Biochemist: The target is the anti-sigma F factor antagonist from Bacillales Family X. Incertae Sedis: MFALETEKRDQVLIVRLSGELDHHTAPELRTALDRAIDGDGVRDIVLNLSALSFMDSSGIGVLLGRYKKVQSVGGRLVVCGLGPTVRRIFELAGLLKILTVAASEAEALDALGVA

The starting binder is a nanobody: EVQLQESGGGLVQAGGSLRLSCAASGRTDSIIFMGWFRQAPGKEREFVAEIIVVYGRTYYADSVKGRFTISRDNAKNTVYLQMNSLKPEDTAVYYCAAYAPGEIFEIYWGQGTQVTVSS

Predicted starting complex, target first:
Amino acid sequence: MFALETEKRDQVLIVRLSGELDHHTAPELRTALDRAIDGDGVRDIVLNLSALSFMDSSGIGVLLGRYKKVQSVGGRLVVCGLGPTVRRIFELAGLLKILTVAASEAEALDALGVA
Amino acid sequence: EVQLQESGGGLVQAGGSLRLSCAASGRTDSIIFMGWFRQAPGKEREFVAEIIVVYGRTYYADSVKGRFTISRDNAKNTVYLQMNSLKPEDTAVYYCAAYAPGEIFEIYWGQGTQVTVSS
């Protein structure tokens, strides 16, 4: 059900999630992003949530933790493709004030100055 | 400025049941998740159960699934953990957690309540 797909373009990692990001699945995302930042020379992350149907507290924790981690190495994390349920969670949790949200991968790459 | 007060812990025989309560006060309308964690002596705090306030959806650790039930009373801003078929391995301090926006995303913890399951 949950799936994580990545595509690396120089120092930018595009991560596409599908399914639900919860206590069972959040560790996989955390590990993938940590590996990319720590070992693969990734500075910027585009997190495409267009196929993600739901998110709980652990999903938010991973996002915010990786947002801070990317910032610490001088990079940026941009989220895109929020569906209505995940957008509502973002609104309730106050994430729209913290995270950069783009409509699409193309807009996210534009915001990073890559495209 | 969310305060959490747990109650309901105690000593119980294996196979027995116990119900924990966690009352929230303060900025309770900002809480978006509530849940329970536990910590046995010498171990790290581990996830037990969570309820997503706006959707009522629940999640459980595999070790408690089918035995524990989390529920919520919105009128009292209280979450409950009904623990059935208790095992000595369930012995731990149980902590209530509430998740709400703050400067970033804030986690508020209760003081903990001891659950001891004897064989």

Where do they meet?

Structural biologist: The target offers a hydrophobic helical surface, including Ile60, Leu64, Ile89, Leu92 and Ala93, beside loops bearing Glu20, His23, Phe54 and Asp56. All three of the nanobody's CDR loops reach this site. Numbering is sequential along each chain, not by an antibody scheme. Structures and outcomes alike come from computation, not experiment.

Biochemist: The first round combines Tyr55Glu, Arg57Asp and Tyr99Val in the binder. Is predicted binding up, down or flat?

Structural biologist: Predicted to be sharply down. In CDR2, Tyr55 lies against target Phe54, Thr85 and Ile89, and Arg57 forms a salt bridge with target Glu20; in CDR3, Tyr99 touches target Ser57. The variant cannot be placed reliably. Acids facing a hydrophobic patch and a glutamate are plausible culprits, though none is isolated.

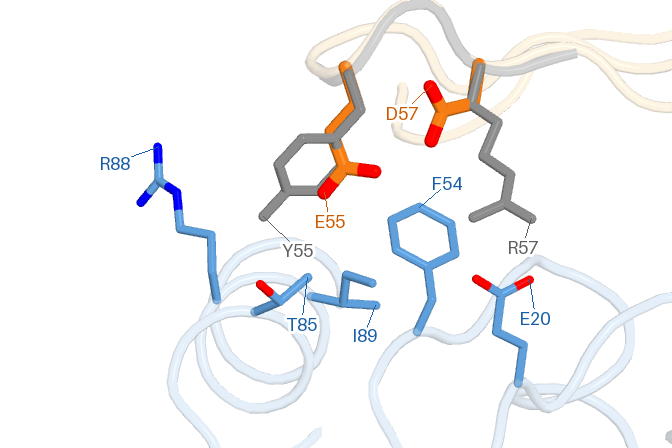
Tyr55Glu and Arg57Asp laid onto the earlier pose, with old side chains gray, new ones orange, and target Glu20, Phe54, Thr85, Arg88 and Ile89 blue. The close-ups each come from a single predicted structure, whose polar contacts are dashed; only those that persist from model to model count as bonds in the text.

Biochemist: Is the Phe105Tyr variant predicted to hold the target more tightly?

Structural biologist: Seemingly not; its predicted grip loosens greatly. Phe105, in CDR3, rests on target Ile60, Leu64 and Ala93. Tyrosine yields no dependable pose, perhaps because its hydroxyl is costly to bury among nonpolar side chains.

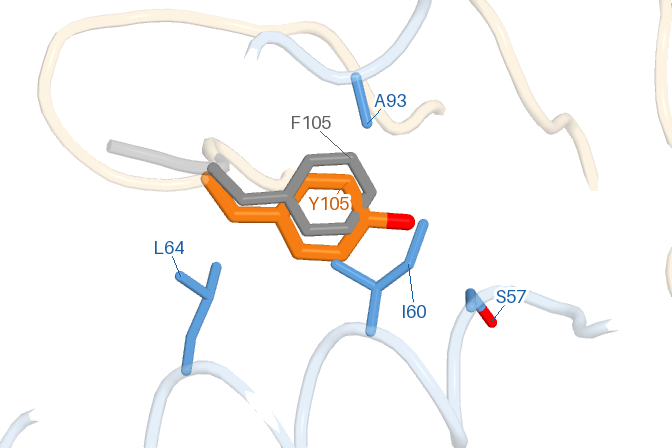
Phe105Tyr beside target Ser57, Ile60, Leu64 and Ala93.

Biochemist: Is weaker binding expected from Glu50Gln?

Structural biologist: Yes, much weaker binding is predicted. Glu50, in CDR2, hydrogen-bonds to target His23 and Ser57 while sitting near target Asp56. Glutamine removes that like-charge pairing, yet leaves the pose uncertain. The carboxylate's hydrogen bonds may outweigh the repulsion.

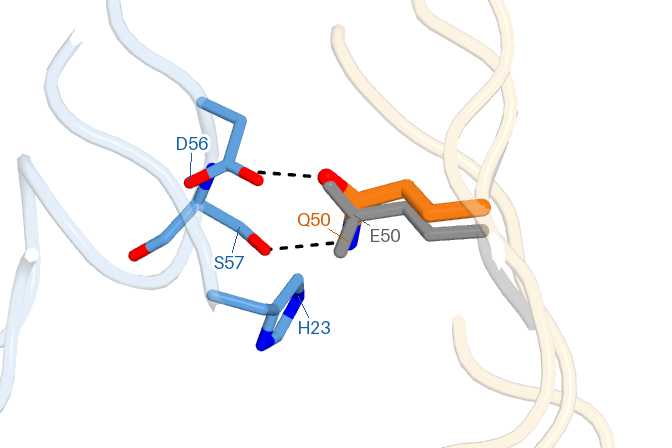
Glu50Gln with target His23, Asp56 and Ser57.

Biochemist: Is Val54Ala predicted to make the binder stick better?

Structural biologist: No, it makes predicted binding worse. Val54, in CDR2, leans on target Leu92. Alanine may be too short to reach it, although there is no trustworthy pose to show that.

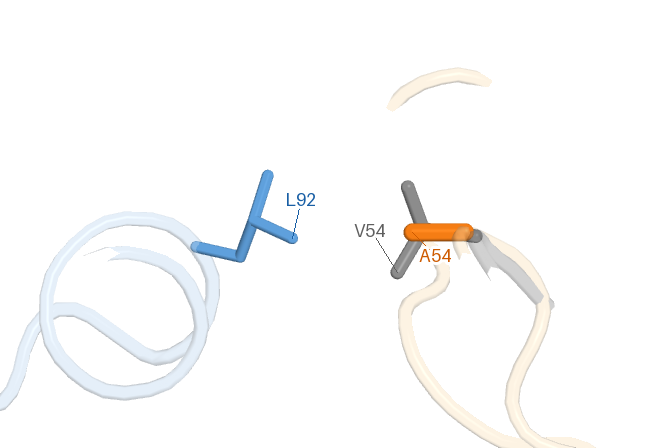
Val54Ala next to target Leu92.

Biochemist: Does Ile32Asp make it a weaker binder, as modelled?

Structural biologist: Yes, far weaker by prediction. Ile32, in CDR1, covers target Leu92 and Ala93. With aspartate no clear binding mode emerges, probably because this surface offers nothing to repay stripping water from a charge.

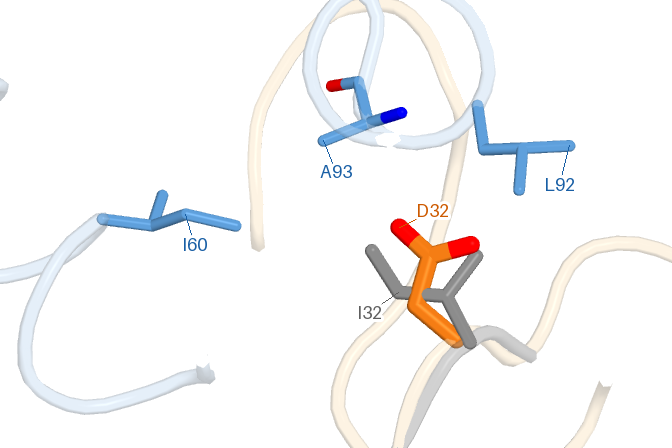
Ile32Asp laid onto the earlier pose, near target Ile60, Leu92 and Ala93.

Biochemist: Choose a label for Phe33Tyr, Glu103Gln and Phe105Glu together: beneficial, detrimental or neutral.

Structural biologist: Strongly detrimental, as computed. Phe33, in CDR1, meets target Asp56, Ser57 and Ile60, while Glu103, in CDR3, only grazes target Ile98. The variant has no convincing placement. Charging Phe105's hydrophobic contact looks unfavorable, but the other substitutions may contribute.

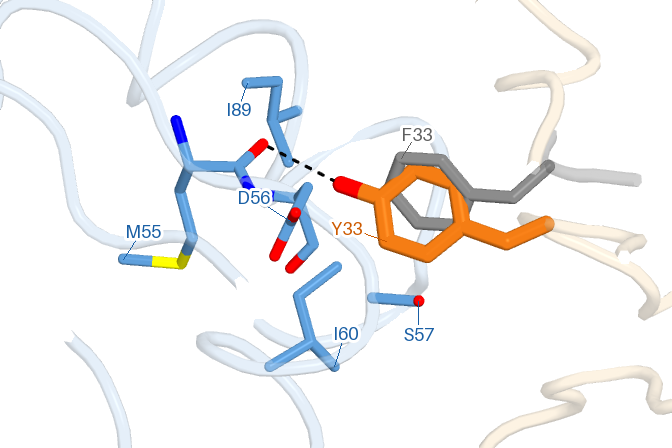
Phe33Tyr among target Met55, Asp56, Ser57, Ile60 and Ile89.

Biochemist: Tyr55Leu, Tyr99Phe and Pro101Asn: up, down or flat?

Structural biologist: Down, in the prediction. The binder gives up an aromatic ring against target Phe54, a hydroxyl on the residue touching target Ser57, and a rigid CDR3 proline against target Ala93. Without a reliable pose, the cause stays open.

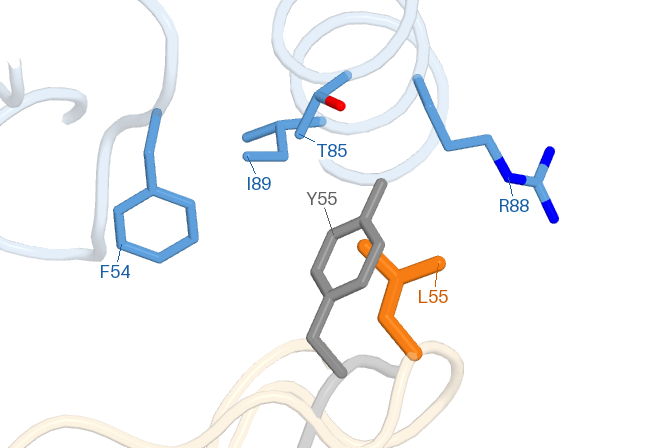
Tyr55Leu facing target Phe54, Thr85, Arg88 and Ile89.

Biochemist: Do Phe33Leu, Tyr55Phe and Tyr59Arg tighten the predicted hold?

Structural biologist: Seemingly not; the modelled hold is far looser. Tyr59, in CDR2, lies along target Asp22 and Asp56, where arginine might seem suitable, yet the pose becomes uncertain. Losing the rings at binder positions 33 and 59 may cost packing. The starting design remains the running best.

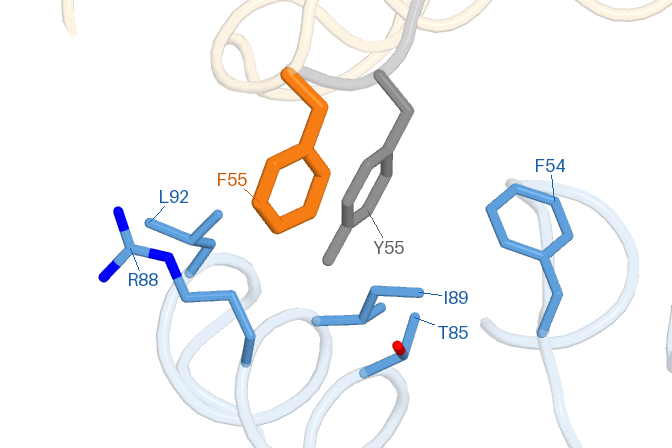
Tyr55Phe with target Phe54, Thr85, Arg88, Ile89 and Leu92.

Biochemist: Would Ile32Val be expected to bind less well?

Structural biologist: No; far better binding is expected, and it becomes the running best. One carbon smaller, Val32 keeps target Leu92 but releases Ala93, and binder Phe105 loses target Leu64. Lost contacts do not explain a gain; perhaps isoleucine crowds this spot.

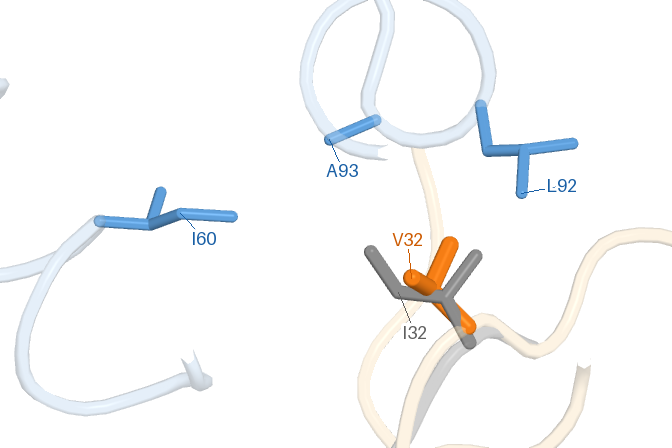
Ile32Val beside target Ile60, Leu92 and Ala93.

Biochemist: With Val32 in place, do Glu50Asp, Ile52Leu and Tyr59His improve predicted binding?

Structural biologist: No, computed binding gets much worse. Aspartate keeps Glu50's charge but may fall short of target His23 and Ser57. The other CDR2 substitutions reshape side chains lying on target Phe54 and Asp56. No credible pose results, and the effects cannot be separated.

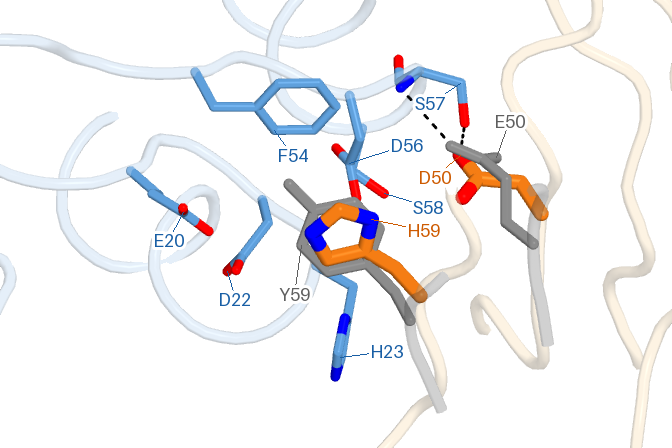
Tyr59His and Glu50Asp near target Asp22, His23, Phe54, Asp56 and Ser57.

Biochemist: Is Pro101Asn alone expected to weaken the running best?

Structural biologist: Yes, it is predicted to be weaker. Asn101 keeps the contact with target Ala93 and adds a hydrogen bond to the backbone of target Leu92, but binder Ile104 loses target Leu64 and Ile98. The bond may not repay that lost packing.

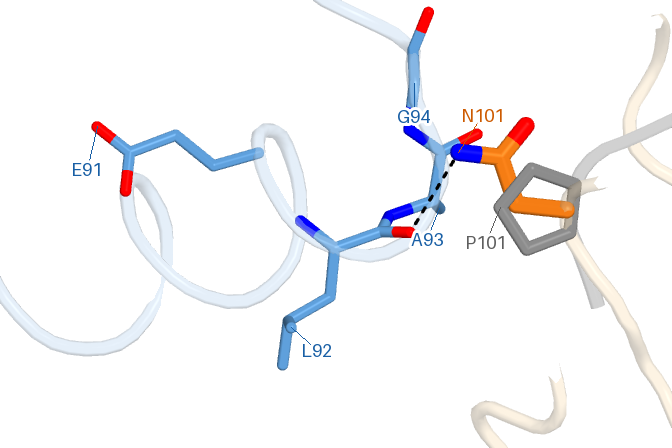
Pro101Asn alongside target Glu91, Leu92, Ala93 and Gly94.

Biochemist: And Tyr55Phe alone: beneficial, detrimental or neutral?

Structural biologist: Detrimental, as modelled. Without its hydroxyl, the ring still touches target Phe54, Thr85 and Ile89, and adds Arg88. These contacts do not account for the decline.

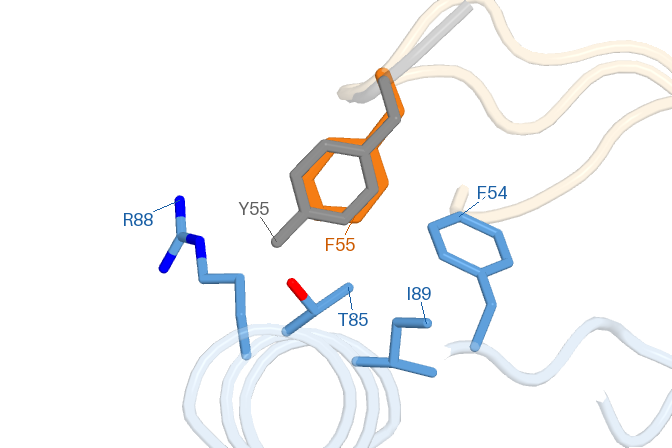
Tyr55Phe against target Phe54, Thr85, Arg88 and Ile89.

Biochemist: This round joins Tyr55Phe, Tyr59Gly and Pro101Asn. Up, down or flat?

Structural biologist: Predicted binding is up, and all three enter the running best. Phe55 now rests on target Arg88 and Ile89, Asn101 bonds to target Leu92's backbone, and Gly59 gives up tyrosine's contacts with target Asp22, Phe54 and Asp56. Binder Phe105 replaces Ile104 on target Leu64, binder Ile52 leaves target Asp56, and framework Tyr60 loses its backbone hydrogen bond to target His24.

Two of these substitutions hurt singly, so context seems to matter. Glycine may let the binder settle differently, but it never appears alone and cannot take the credit.

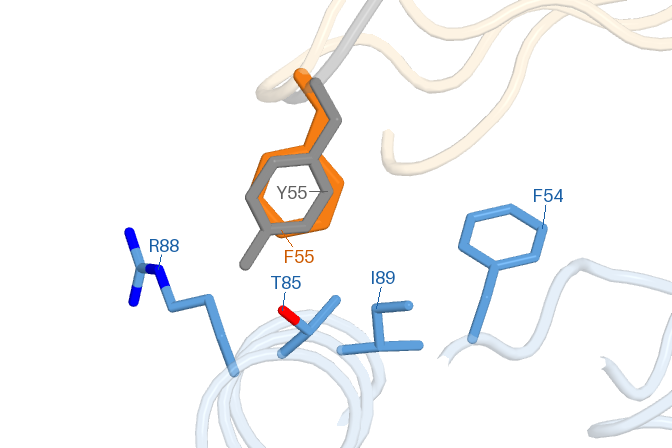
Tyr55Phe near target Phe54, Thr85, Arg88 and Ile89.

Biochemist: Does adding Gly102Leu tighten the modelled grip?

Structural biologist: Seemingly not; the computed grip stays similar, so glycine is kept. Gly102, in CDR3, only brushes target Lys97, and leucine finds no lasting partner, presumably leaving its bulk unused. Binder Glu50 gains a hydrogen bond to target His23 without evident benefit.

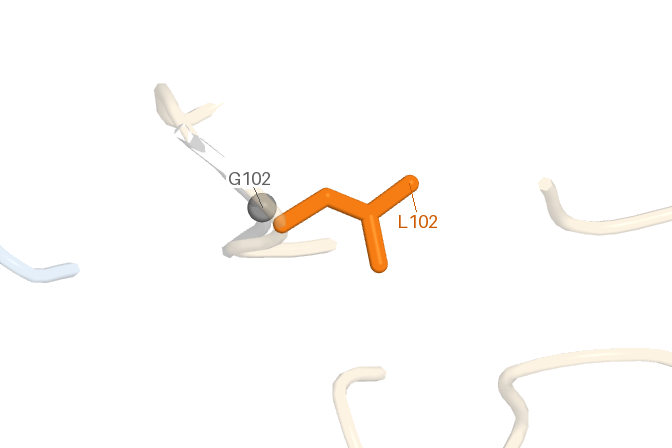
Gly102Leu, with no target residue close enough to draw.

Biochemist: Is poorer binding expected from the reversal, Val32Ile?

Structural biologist: Yes, far poorer binding is predicted. Isoleucine again touches target Ala93 as well as Leu92. Valine is thus preferred in both backgrounds, consistent with a space too tight for the extra carbon.

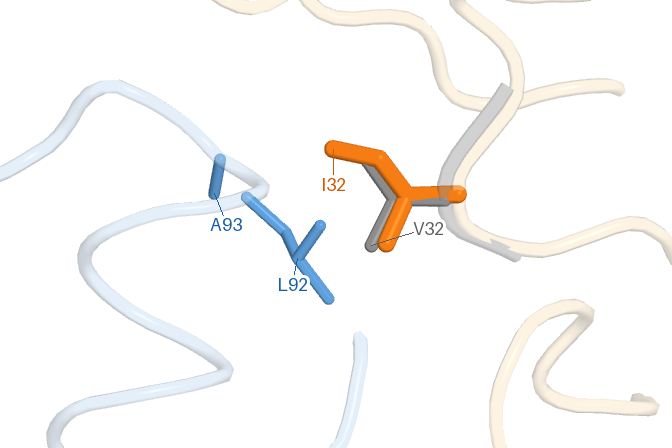
Val32Ile against target Leu92 and Ala93.

Biochemist: Is Ile52Val expected to help the binder stick?

Structural biologist: Yes, it improves predicted binding and joins the running best. Val52 touches target Phe54 just as isoleucine does, while binder Phe105 loses target Leu64. The contacts offer no clear reason, though a smaller branched side chain may fit more easily.

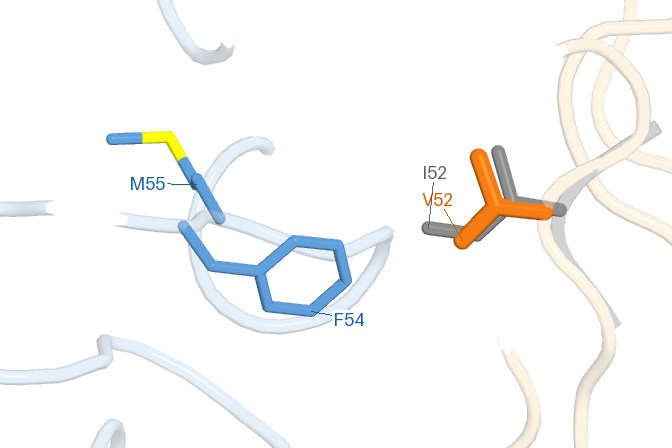
Ile52Val beside target Phe54 and Met55.

Biochemist: Do Glu50Pro, Tyr99Phe and Glu103Lys make a weaker binder, as computed?

Structural biologist: Yes, a far weaker one is predicted. Proline cannot reproduce Glu50's hydrogen bonds to the side chain and backbone of target Ser57, and it may distort the binder's strand. Lys103 also puts positive charge near target Lys97. The pose is unresolved, and no single cause is established.

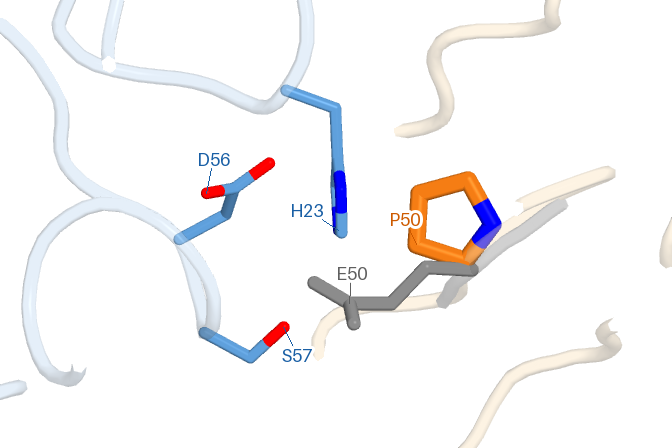
Glu50Pro laid onto the earlier pose, near target His23, Asp56 and Ser57.

Biochemist: Which label suits Tyr99Phe alone: beneficial, detrimental or neutral?

Structural biologist: Neutral, by prediction, so Tyr99 stays. Either ring lies against target Ser57, suggesting that the hydroxyl is dispensable. Binder Phe105 regains target Leu64, a contact that does not track the outcomes.

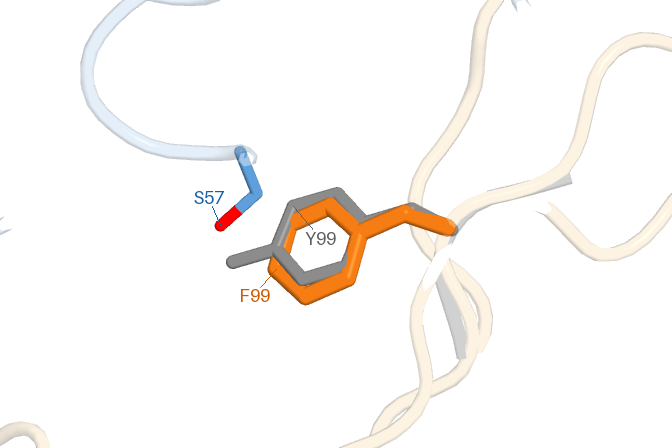
Tyr99Phe next to target Ser57.

Biochemist: Which design is best overall?

Structural biologist: The one carrying Ile32Val, Ile52Val, Tyr55Phe, Tyr59Gly and Pro101Asn. It has a confidently modelled interface and is predicted to bind far better than the start: EVQLQESGGGLVQAGGSLRLSCAASGRTDSIVFMGWFRQAPGKEREFVAEIVVVFGRTGYADSVKGRFTISRDNAKNTVYLQMNSLKPEDTAVYYCAAYANGEIFEIYWGQGTQVTVSS

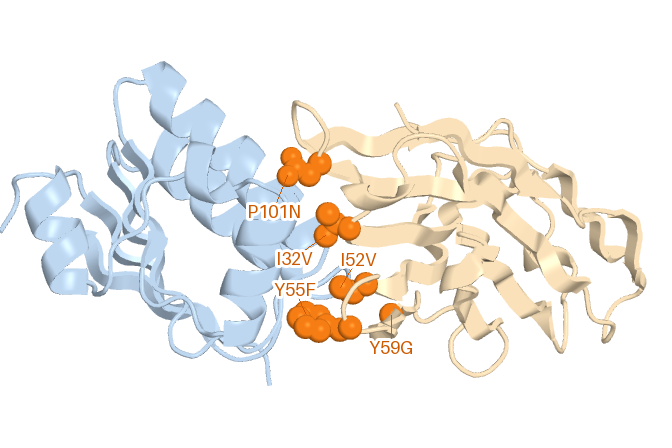
The whole final complex, with the target pale blue, the binder pale orange, and side chains that differ from the start as orange spheres.

Biochemist: What does this target want from a binder?

Structural biologist: The predictions favor closely sized hydrophobic side chains. Valine beats isoleucine at binder position 32, against target Leu92, and at 52, against target Phe54. Smaller is not always better, since valine also beats alanine at binder position 54. They favor Phe105 over tyrosine against target Ile60 and Ala93, and Glu50 as a hydrogen-bonding partner for target Ser57, despite the neighboring acid.

Binder Phe33 on target Ile60, framework Phe47 on target His23, and the salt bridge from binder Arg57 to target Glu20 also carry the modelled interface, though none is varied alone. In the binder, Phe55, Gly59 and Asn101 are supported only as a set, position 99 accepts tyrosine or phenylalanine, and leucine at 102 adds nothing evident.

The predictions argue against putting charge on the hydrophobic surface, replacing Glu50, or assuming that an extra contact means a better fit.